How can an antibody grip a surface crowded with carboxylates? Acidic side chains are costly to strip of water, and the nonpolar patches between them are small. This was the problem posed by a largely helical site on the TY-Chap C-terminal domain-containing protein from Gordonia.

Target: MRHTQHADGAMNHLTTGRPTRADDAGLHDAPTGAARAISWFRTELEQLATLDAEAIARVLDSSRTDHAAMLSVIADCLDEAYEFDAEADEASIRGDDEHAQFCRQESAAWRATVTVLRIADTRLRGDPSSTRHIA

Starting antibody Fv: VH: QVQLVQSGAEVKKPGASVKVSCKASGYSFIFHHMHWVRQAPGQGLEWMGRIRMIIKLIKYAPRLQDRVTMTRDTSTSTVYMELSSLRSEDTAVYYCARDDDERAIAYWGQGTTVTVSS VL: DVVMTQSPLSLPVTLGQPASISCKSSQSLLHRDGYTKLHWFQQRPGQSPRRLIYKVSNRSSGVPDRFSGSGSGTDFTLKISRVEAEDVGVYYCMQDRRFPDTFGQGTRLEIK

Predicted structure:
């Protein structure tokens, strides 16, 4: 989801009704109900092409009841991003700019995955029957 | 208390494969990496690879990536390491090892001796 | 790969005397998360390795306070203030800053 950088408070309400941080981009509009919220996060995670479907299902199933599990997965995803950063640096040193760019794109995808997981952890945790929304 | 119990000793001929198991208990299996490390007789430790359990992401030491396969079975809390196309230099004790909350290797299995001889 | 170089490779020590083991890495082990990813393991004769120290200087649970770690960047040291008979074994440094994880070649501590 894209944000415009035009005048504060004068932006299109559908896209900019308030300032949005990059780590919270687009998730303000999550649907009501726990089942709809989980489905929405599943779709976001699937589009990032980092976690596979089984991992996504396990993470989202855990997010409501097991904060330690979520923190462990977030740490794993950050480690992947850091490993791609290191490979990108090495590839750049040897002049392999195509591989360096691939690794930077992968690192960015893993960081985006972390952002989605952190928001899901916050919005879904501690309320097993809640219709409380991640807005 | 964390326990990692490995399968028994193996004797193999060159060109065969070996599959070593590591059954975990005393913790929630999917929340920690499992590593494999080997040690040839009288030699040091060699890292072979790692499984990130929840996301099923596996990385192998580059020297071994063509011959090693690591898998997990969450229903039995067991990880496996299979090494193919065995050579005499693959004679070693094979360890599984788990990280801790500091995200560094901390707990070790008892080791599995694999002997490759013609 | 990050090369981990230990010295000495053989360390005979008199009981009750101090021991010092050096580990040098071919690259900095300081990670973007602010931790230096250098760990120390002890392997007693016939046993599996046991972690002594993680992230340079933090003793693992149950490790006696006669063991200490120090260093930064690429230069690290494990010290035993007073060697006891149960300290006989091989000591390894290990890094997990950069894939693949690598170990030093080991330092064999013996009582002379």
């Amino acid at each position: 989801m894209r944000h415009t950088q035009h005048a504060d408070g004068a932006m299109n309400h559908l896209t900019t009704g308030r300032p949005t941080r990059a780590d919270d981009a687009g998730l303000h509009d999550a649907p009501t109900g726990a089942a709809r919220a989980i489905s929405w996060f599943r779709t976001e995670l699937e589009q990032l092409a980092t976690l596979d479907a089984e991992a996504i299902a396990r993470v989202l199933d855990s997010s409501r009841t097991d904060h330690a599990a979520m923190l462990s997965v977030i740490a794993d995803c950050l480690d992947e991003a850091y490993e791609f950063d290191a490979e990108a640096d090495e590839a750049s040193i040897r002049g392999d700019d195509e591989h360096a760019q691939f690794c930077r794109q992968e690192s960015a995808a893993w960081r985006a995955t972390v952002t989605v997981l952190r928001i899901a952890d916050t919005r879904l945790r501690g309320d097993p029957s809640s219709t409380r929304h991640i807005a | 208390q964390v326990q990692l119990v490995q399968s028994g000793a193996e004797v193999k001929k060159p060109g065969a494969s070996v599959k070593v198991s590591c059954k975990a208990s005393g913790y929630s299996f999917i929340f920690h990496h499992m590593h494999w490390v080997r040690q040839a007789p009288g030699q040091g430790l060699e890292w072979m690879g790692r499984i990130r359990m929840i996301i099923k992401l596996i990385k192998y030491a580059p020297r071994l990536q063509d011959r090693v396969t690591m898998t997990r079975d969450t229903s039995t809390s067991t990880v496996y390491m299979e090494l193919s196309s065995l050579r005499s230099e693959d004679t070693a004790v094979y360890y599984c090892a788990r990280d801790d909350d500091e995200r560094a290797i901390a707990y070790w299995g008892q080791g599995t001796t694999v002997t490759v001889s013609s | 790969d990050v090369v981990m170089t230990q010295s000495p490779l053989s360390l005979p020590v008199t009981l009750g005397q101090p021991a010092s083991i050096s580990c040098k890495s071919s690259q900095s082990l300081l990670h973007r998360d602010g931790y230096t990813k250098l760990h120390w393991f002890q392997q007693r004769p016939g046993q599996s390795p046991r972690r002594l120290i993680y992230k340079v200087s933090n003793r693992s649970s149950g490790v006696p306070d006669r063991f200490s770690g120090s260093g930064s960047g690429t230069d690290f040291t494990l010290k035993i203030s007073r060697v006891e008979a149960e300290d006989v074994g091989v000591y390894y440094c290990m890094q997990d800053r950069r894939f693949p994880d690598t170990f030093g070649q080991g330092t064999r501590l013996e009582i002379k």

Every binding outcome here was computed from a predicted structure, and nothing was measured. Numbering is sequential along each chain. Binder residues are marked VH or VL, and unmarked residues belong to the target. Each mutant was compared with the working design, the best up to that point.

## Mutant 1

In VH p.Ile55Val + VH p.Arg103Tyr, the outgoing isoleucine had rested against Leu51 and Trp110, while the arginine had touched Ala75 and formed salt bridges with Asp76 and Asp79. Computed binding went down sharply. No reliable pose emerged. Lost charge pairing or reduced nonpolar contact could have been responsible.

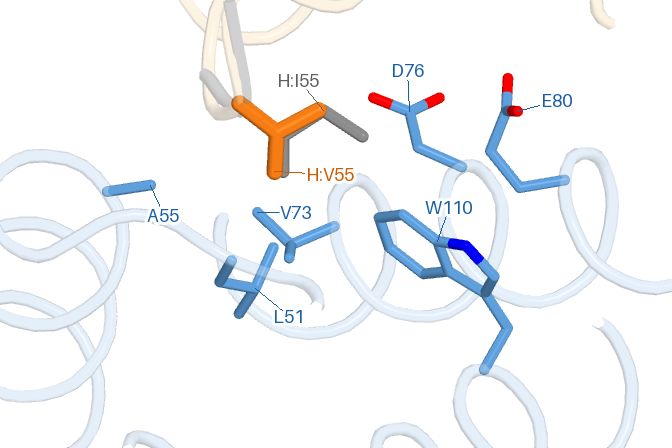
VH p.Ile55Val overlaid on the earlier pose near Leu51 and Trp110, with the old side chain gray, the new one orange and target residues blue. In every panel, a dashed line is a polar contact in that particular model; only those that persist from model to model count as bonds in the text.

## Mutant 2

VH p.Arg52Asn replaced an arginine that paired with Asp76, Asp79, Glu80 and Glu83. The edit was predicted to be severely damaging, and the antibody could not be placed with confidence. In this background, a short neutral amide apparently could not stand in for a long cation.

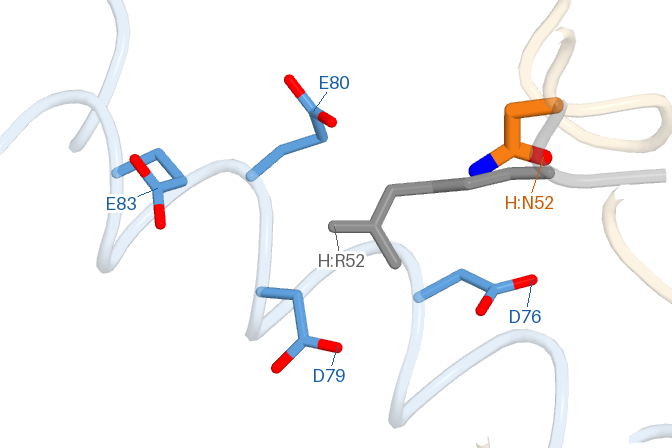
VH p.Arg52Asn with Asp76, Asp79, Glu80 and Glu83.

## Mutant 3

VH p.Ile55Glu + VH p.Leu57Lys exchanged the isoleucine beside Leu51 and Trp110 and the leucine lying against Glu80. A large drop in computed binding followed, with no dependable pose. A carboxylate probably suited the nonpolar patch poorly, although the lysine may have contributed.

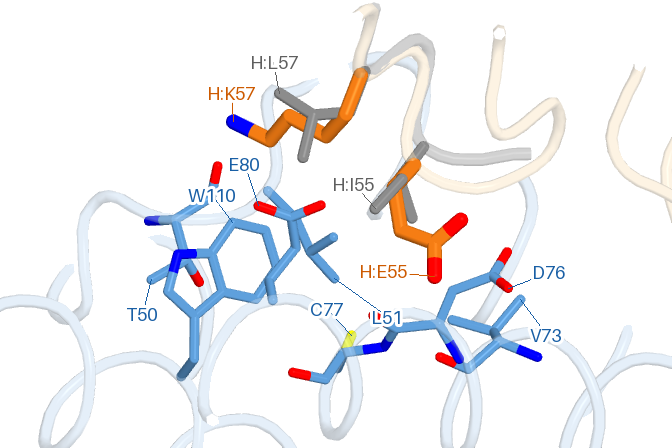
VH p.Ile55Glu + VH p.Leu57Lys overlaid on the earlier pose near Leu51, Glu80 and Trp110.

## Mutant 4

VH p.Phe31Tyr added a hydroxyl to a ring that contacted Ala69. Computed binding went up greatly, and this became the working design.

The tyrosine kept Ala69 and also lay against Asp66, forming a hydrogen bond to it. The pose shifted: Glu83 exchanged VH Arg50 and VH Arg52 for VL Arg98 and the backbone of VL Phe99, and VH Ile55 left Trp110. A hydroxyl is a natural partner for a carboxylate, but the gain may also have reflected this wider rearrangement.

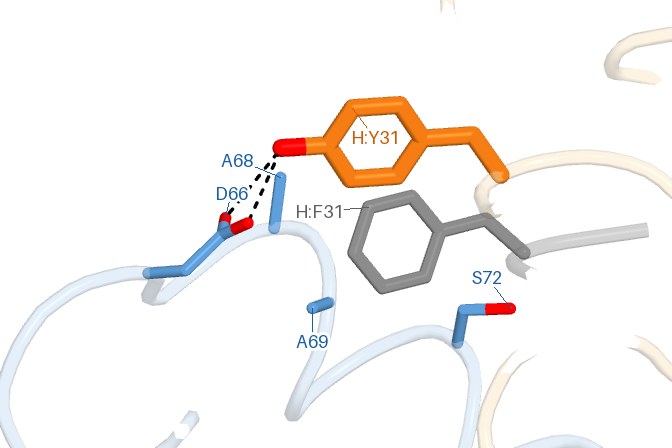
VH p.Phe31Tyr with Asp66, Ala68, Ala69 and Ser72.

## Mutant 5

VH p.Arg103Leu + VL p.Arg98Ile replaced two arginines, the first paired with Asp76 and Asp79, the second with Glu83, Glu87 and Glu90. Together the edits were predicted to be very damaging. In a shifted pose, the leucine found no stable partner and the isoleucine only grazed Ala86. New salt bridges to Glu83 from VH Arg50 and VH Lys59 apparently could not compensate.

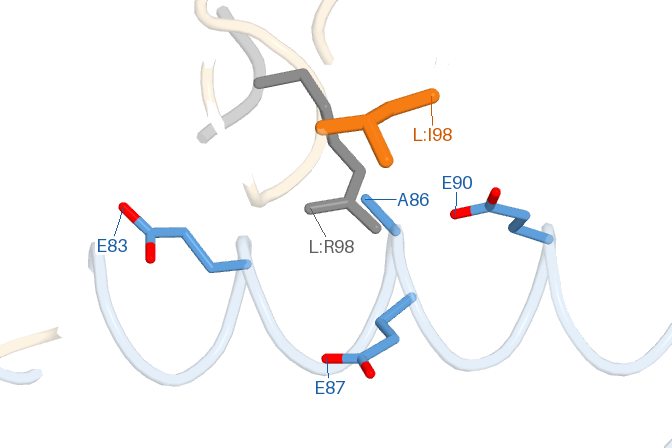
VL p.Arg98Ile with Glu83, Ala86, Glu87 and Glu90.

## Mutant 6

In VH p.Arg52Gln + VL p.Asp33Leu, the arginine had bridged Asp76 and Asp79, whereas the aspartate had no lasting target contact. Computed binding fell steeply, and no trustworthy pose remained. The lost salt bridges were the likelier cause, though an indirect effect on the VL loop was possible.

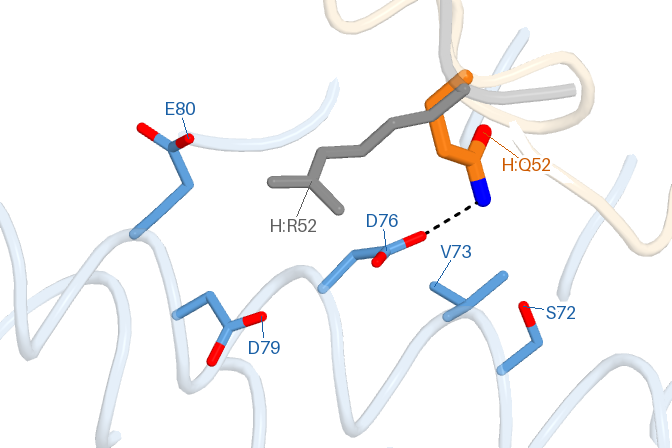
VH p.Arg52Gln near Asp76, Asp79 and Glu80.

## Mutant 7

VH p.His33Arg + VL p.Arg32Tyr changed a histidine hydrogen-bonded to Asp76 and an arginine that touched Tyr82 near the positive Arg111. The pair was predicted to be advantageous, and both edits were carried forward.

VH Arg33 formed a salt bridge with Asp79. VL Tyr32 lay along Tyr82, Asp85 and Ala86, hydrogen-bonding to Asp89 and to the target backbone. Charge pairing, broader packing and relief of repulsion may each have helped.

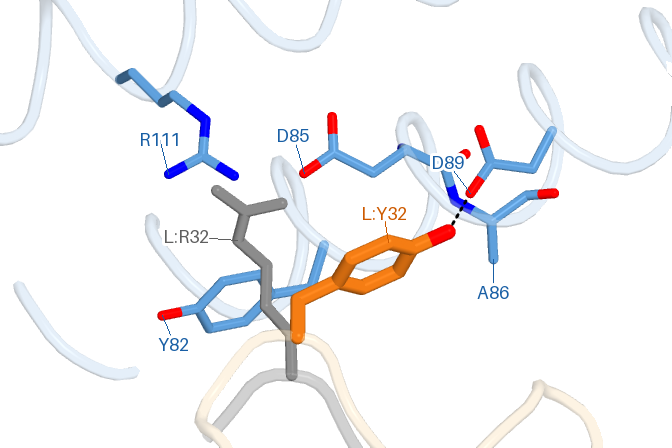
VL p.Arg32Tyr with Tyr82, Asp85, Ala86, Asp89 and Arg111.

## Mutant 8

VH p.Tyr31Arg + VH p.Ile54Ala altered the tyrosine bonded to Asp66 and an isoleucine covering Ala69 and Val73. Computed binding stayed about level, and the working design was kept. The arginine formed a salt bridge with Asp66, and the alanine still reached Val73. One polar contact plausibly substituted for another, while contacts around Glu83 were reshuffled.

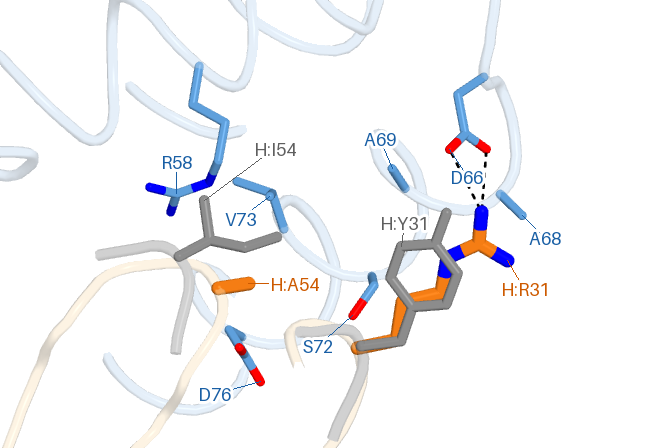
VH p.Tyr31Arg + VH p.Ile54Ala near Asp66, Ala69 and Val73, with the old binder overlaid on the new pose.

## Mutant 9

VH p.Tyr31Leu + VH p.Lys56Gln replaced the same tyrosine and a lysine that then had no steady partner. The edits were predicted to be tolerated, with little change, and were not retained. Leucine lost Asp66 but preserved contact with Ala68 and Ala69 and the backbone hydrogen bond to Ser72. The bond to Asp66 therefore seemed dispensable in this background.

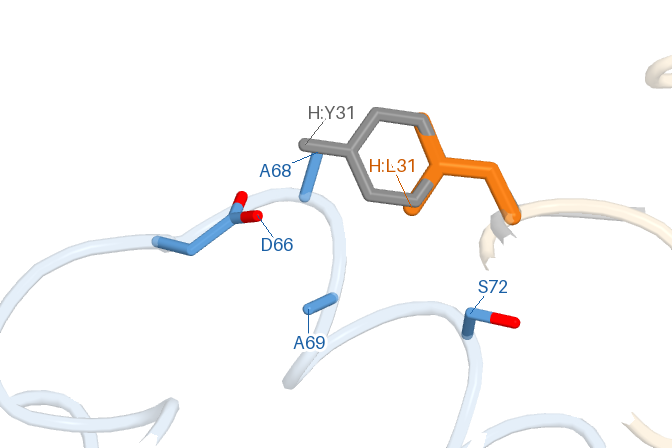
VH p.Tyr31Leu with Asp66, Ala68, Ala69 and Ser72.

## Mutant 10

VH p.Ile54Trp + VH p.Leu57Tyr put rings in place of the isoleucine on Ala69 and Val73 and the leucine on Glu80. Computed binding went far down. Yet tryptophan added packing against Arg58, Val59 and Ser62, and tyrosine hydrogen-bonded to Glu80. Apart from a lost bond between VL Tyr32 and Ala86, the contacts offered little explanation.

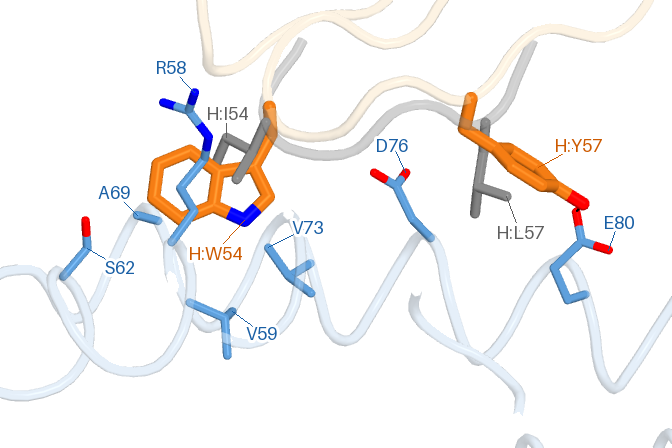
VH p.Ile54Trp + VH p.Leu57Tyr near Arg58, Val59, Val73 and Glu80.

## Mutant 11

Before VH p.Arg52Leu + VH p.Leu57Val, the arginine paired with Asp76, Asp79 and Glu80, and the leucine touched Glu80. The combination was predicted to be highly damaging. The new side chains still touched Asp76 and Glu80 respectively, but the salt bridges vanished, as did hydrogen bonds elsewhere to Arg58 and Ala86. Covering carboxylates with hydrocarbon at VH position 52 may have been costly.

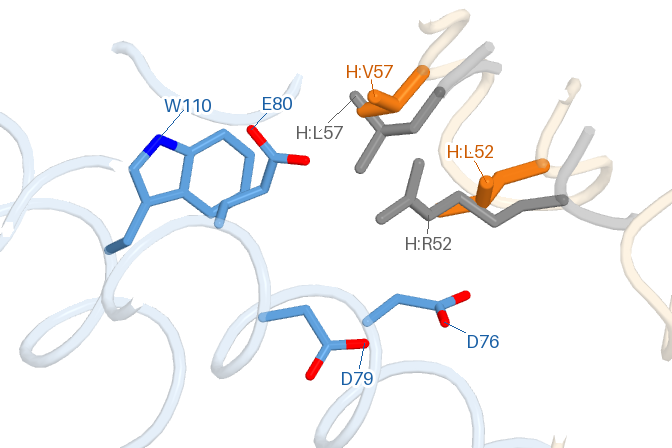
VH p.Arg52Leu + VH p.Leu57Val with Asp76, Asp79, Glu80 and Trp110.

## Mutant 12

VH p.Arg33Ser + VH p.Arg52Lys changed two arginines that shared Asp79, the second also reaching Asp76 and Glu80. Computed binding went down. Lysine maintained salt bridges to Asp79 and Glu80, but serine made no lasting contact, and the bonds to Arg58 and Ala86 again disappeared. Losing VH Arg33 plausibly mattered, although that edit was not isolated.

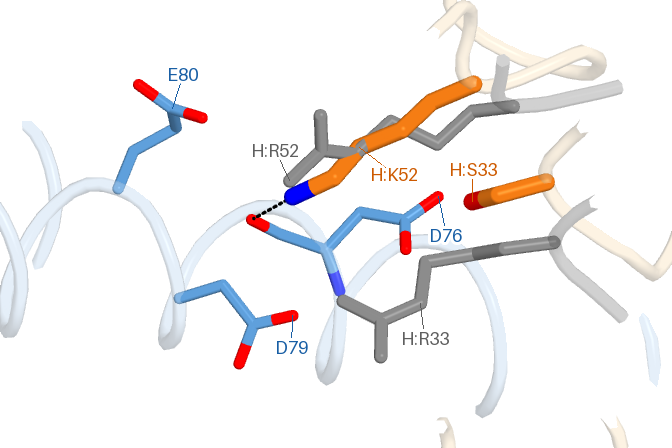
VH p.Arg33Ser + VH p.Arg52Lys with Asp76, Asp79 and Glu80.

## Mutant 13

VL p.Phe99Leu replaced a residue that leaned on Glu83 and bonded to it through its own backbone. Computed binding hardly moved, so the phenylalanine stayed. Leucine preserved the packing without the hydrogen bond, suggesting that neither the ring nor that bond was essential.

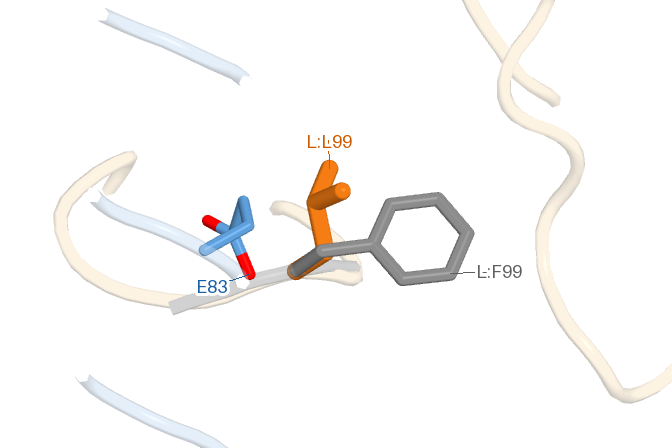
VL p.Phe99Leu beside Glu83.

## Mutant 14

In VH p.Ile30Leu + VH p.Arg52Asp, the isoleucine had brushed Asp66 and Ser72, and the arginine had paired with Asp76, Asp79 and Glu80. Computed binding went up, making this the working design.

VH Leu30 only skimmed Ser72, and VH Asp52 sat against Asp76 despite their like charges. VH Leu57 gained contact with Asp76. These contacts did not explain the improvement. Perhaps VH Arg33 and VH Arg103 now supplied enough local positive charge, but neither edit could be credited alone.

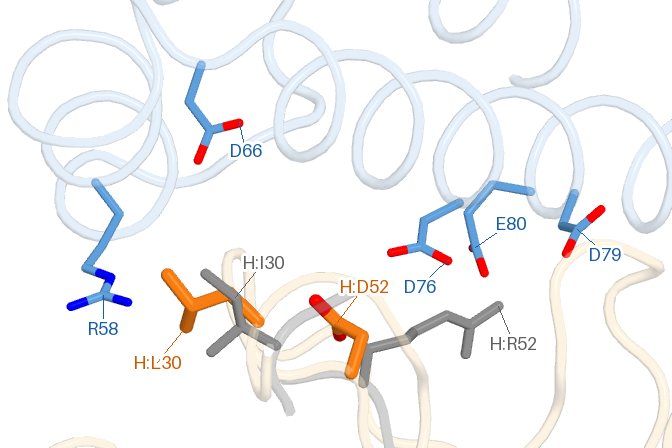
VH p.Ile30Leu + VH p.Arg52Asp near Asp66, Asp76, Asp79 and Glu80.

## Mutant 15

VH p.Lys56Arg + VH p.Arg103Trp replaced a lysine now paired with Glu54 and the arginine bridging Asp76 and Asp79. The predicted effect was strongly damaging. VH Arg56 scarcely reached Glu54, while the tryptophan covered Ala75 and Asp76 without balancing any charge. Contacts with Leu51 and Trp110 were also lost. The missing salt bridges probably accounted for much of the decline.

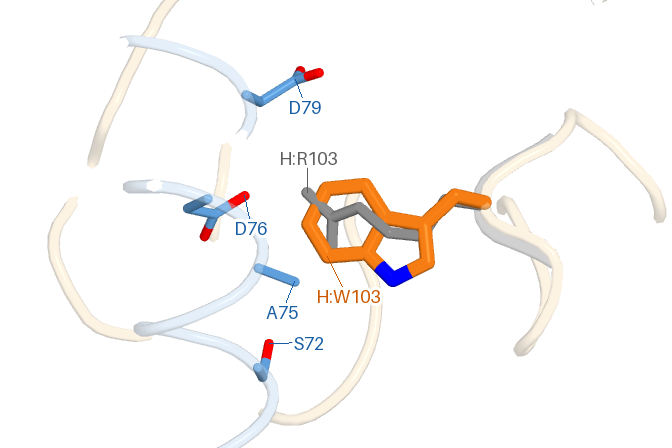
VH p.Arg103Trp with Ser72, Ala75, Asp76 and Asp79.

## Mutant 16

VH p.Tyr31Phe + VL p.Tyr32Arg exchanged the tyrosines hydrogen-bonded to Asp66 and Asp89. Computed binding dropped a long way. Phenylalanine kept its packing but lost the bonds to Asp66 and Ser72. Arginine gained a salt bridge to Asp85, but gave up Tyr82, Ala86 and Asp89 and approached Arg111. That salt bridge seemingly could not offset the repulsion and lost contacts.

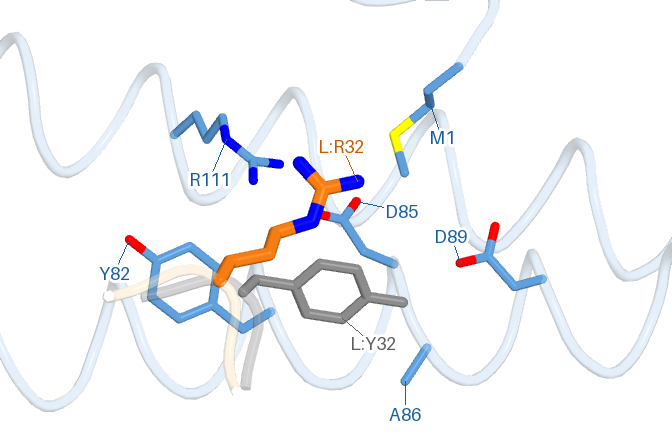
VL p.Tyr32Arg near Tyr82, Asp85, Asp89 and Arg111.

## What the predictions favored

Mutant 14 was the best design overall, with predicted binding far above that of the start. It carried VH p.Ile30Leu + VH p.Phe31Tyr + VH p.His33Arg + VH p.Arg52Asp + VL p.Arg32Tyr.

Final design: VH: QVQLVQSGAEVKKPGASVKVSCKASGYSFLYHRMHWVRQAPGQGLEWMGRIDMIIKLIKYAPRLQDRVTMTRDTSTSTVYMELSSLRSEDTAVYYCARDDDERAIAYWGQGTTVTVSS VL: DVVMTQSPLSLPVTLGQPASISCKSSQSLLHYDGYTKLHWFQQRPGQSPRRLIYKVSNRSSGVPDRFSGSGSGTDFTLKISRVEAEDVGVYYCMQDRRFPDTFGQGTRLEIK

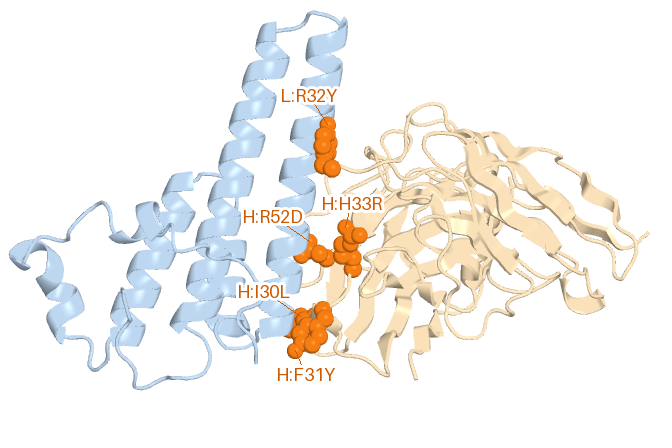
The final complex, with the target pale blue, the binder pale orange and side chains that differ from the start as orange spheres.

The predictions favored well-placed cations along the acidic helix: VH Arg33 and VH Arg103 around Asp76 and Asp79, and VL Arg98 at Glu83 and Glu90. Tyrosines at VH 31 and VL 32 flanked them, combining packing with hydrogen bonds. Aliphatic side chains at VH 54, 55 and 57 suited the patch around Leu51, Val73 and Trp110. There was latitude for leucine at VL 99 and, within paired edits, for arginine or leucine at VH 31 and alanine at VH 54.

The predictions disfavored phenylalanine at VH 31, along with combinations that removed those arginines, put charges or large rings on the aliphatic positions, or placed a cation near Arg111. VH 52 seemed to depend on context: mutants bearing asparagine, glutamine, leucine or lysine lost computed binding, whereas aspartate was favored alongside VH Leu30 and VH Arg33. Even on this acidic surface, the placement of positive charge appeared to matter more than its amount.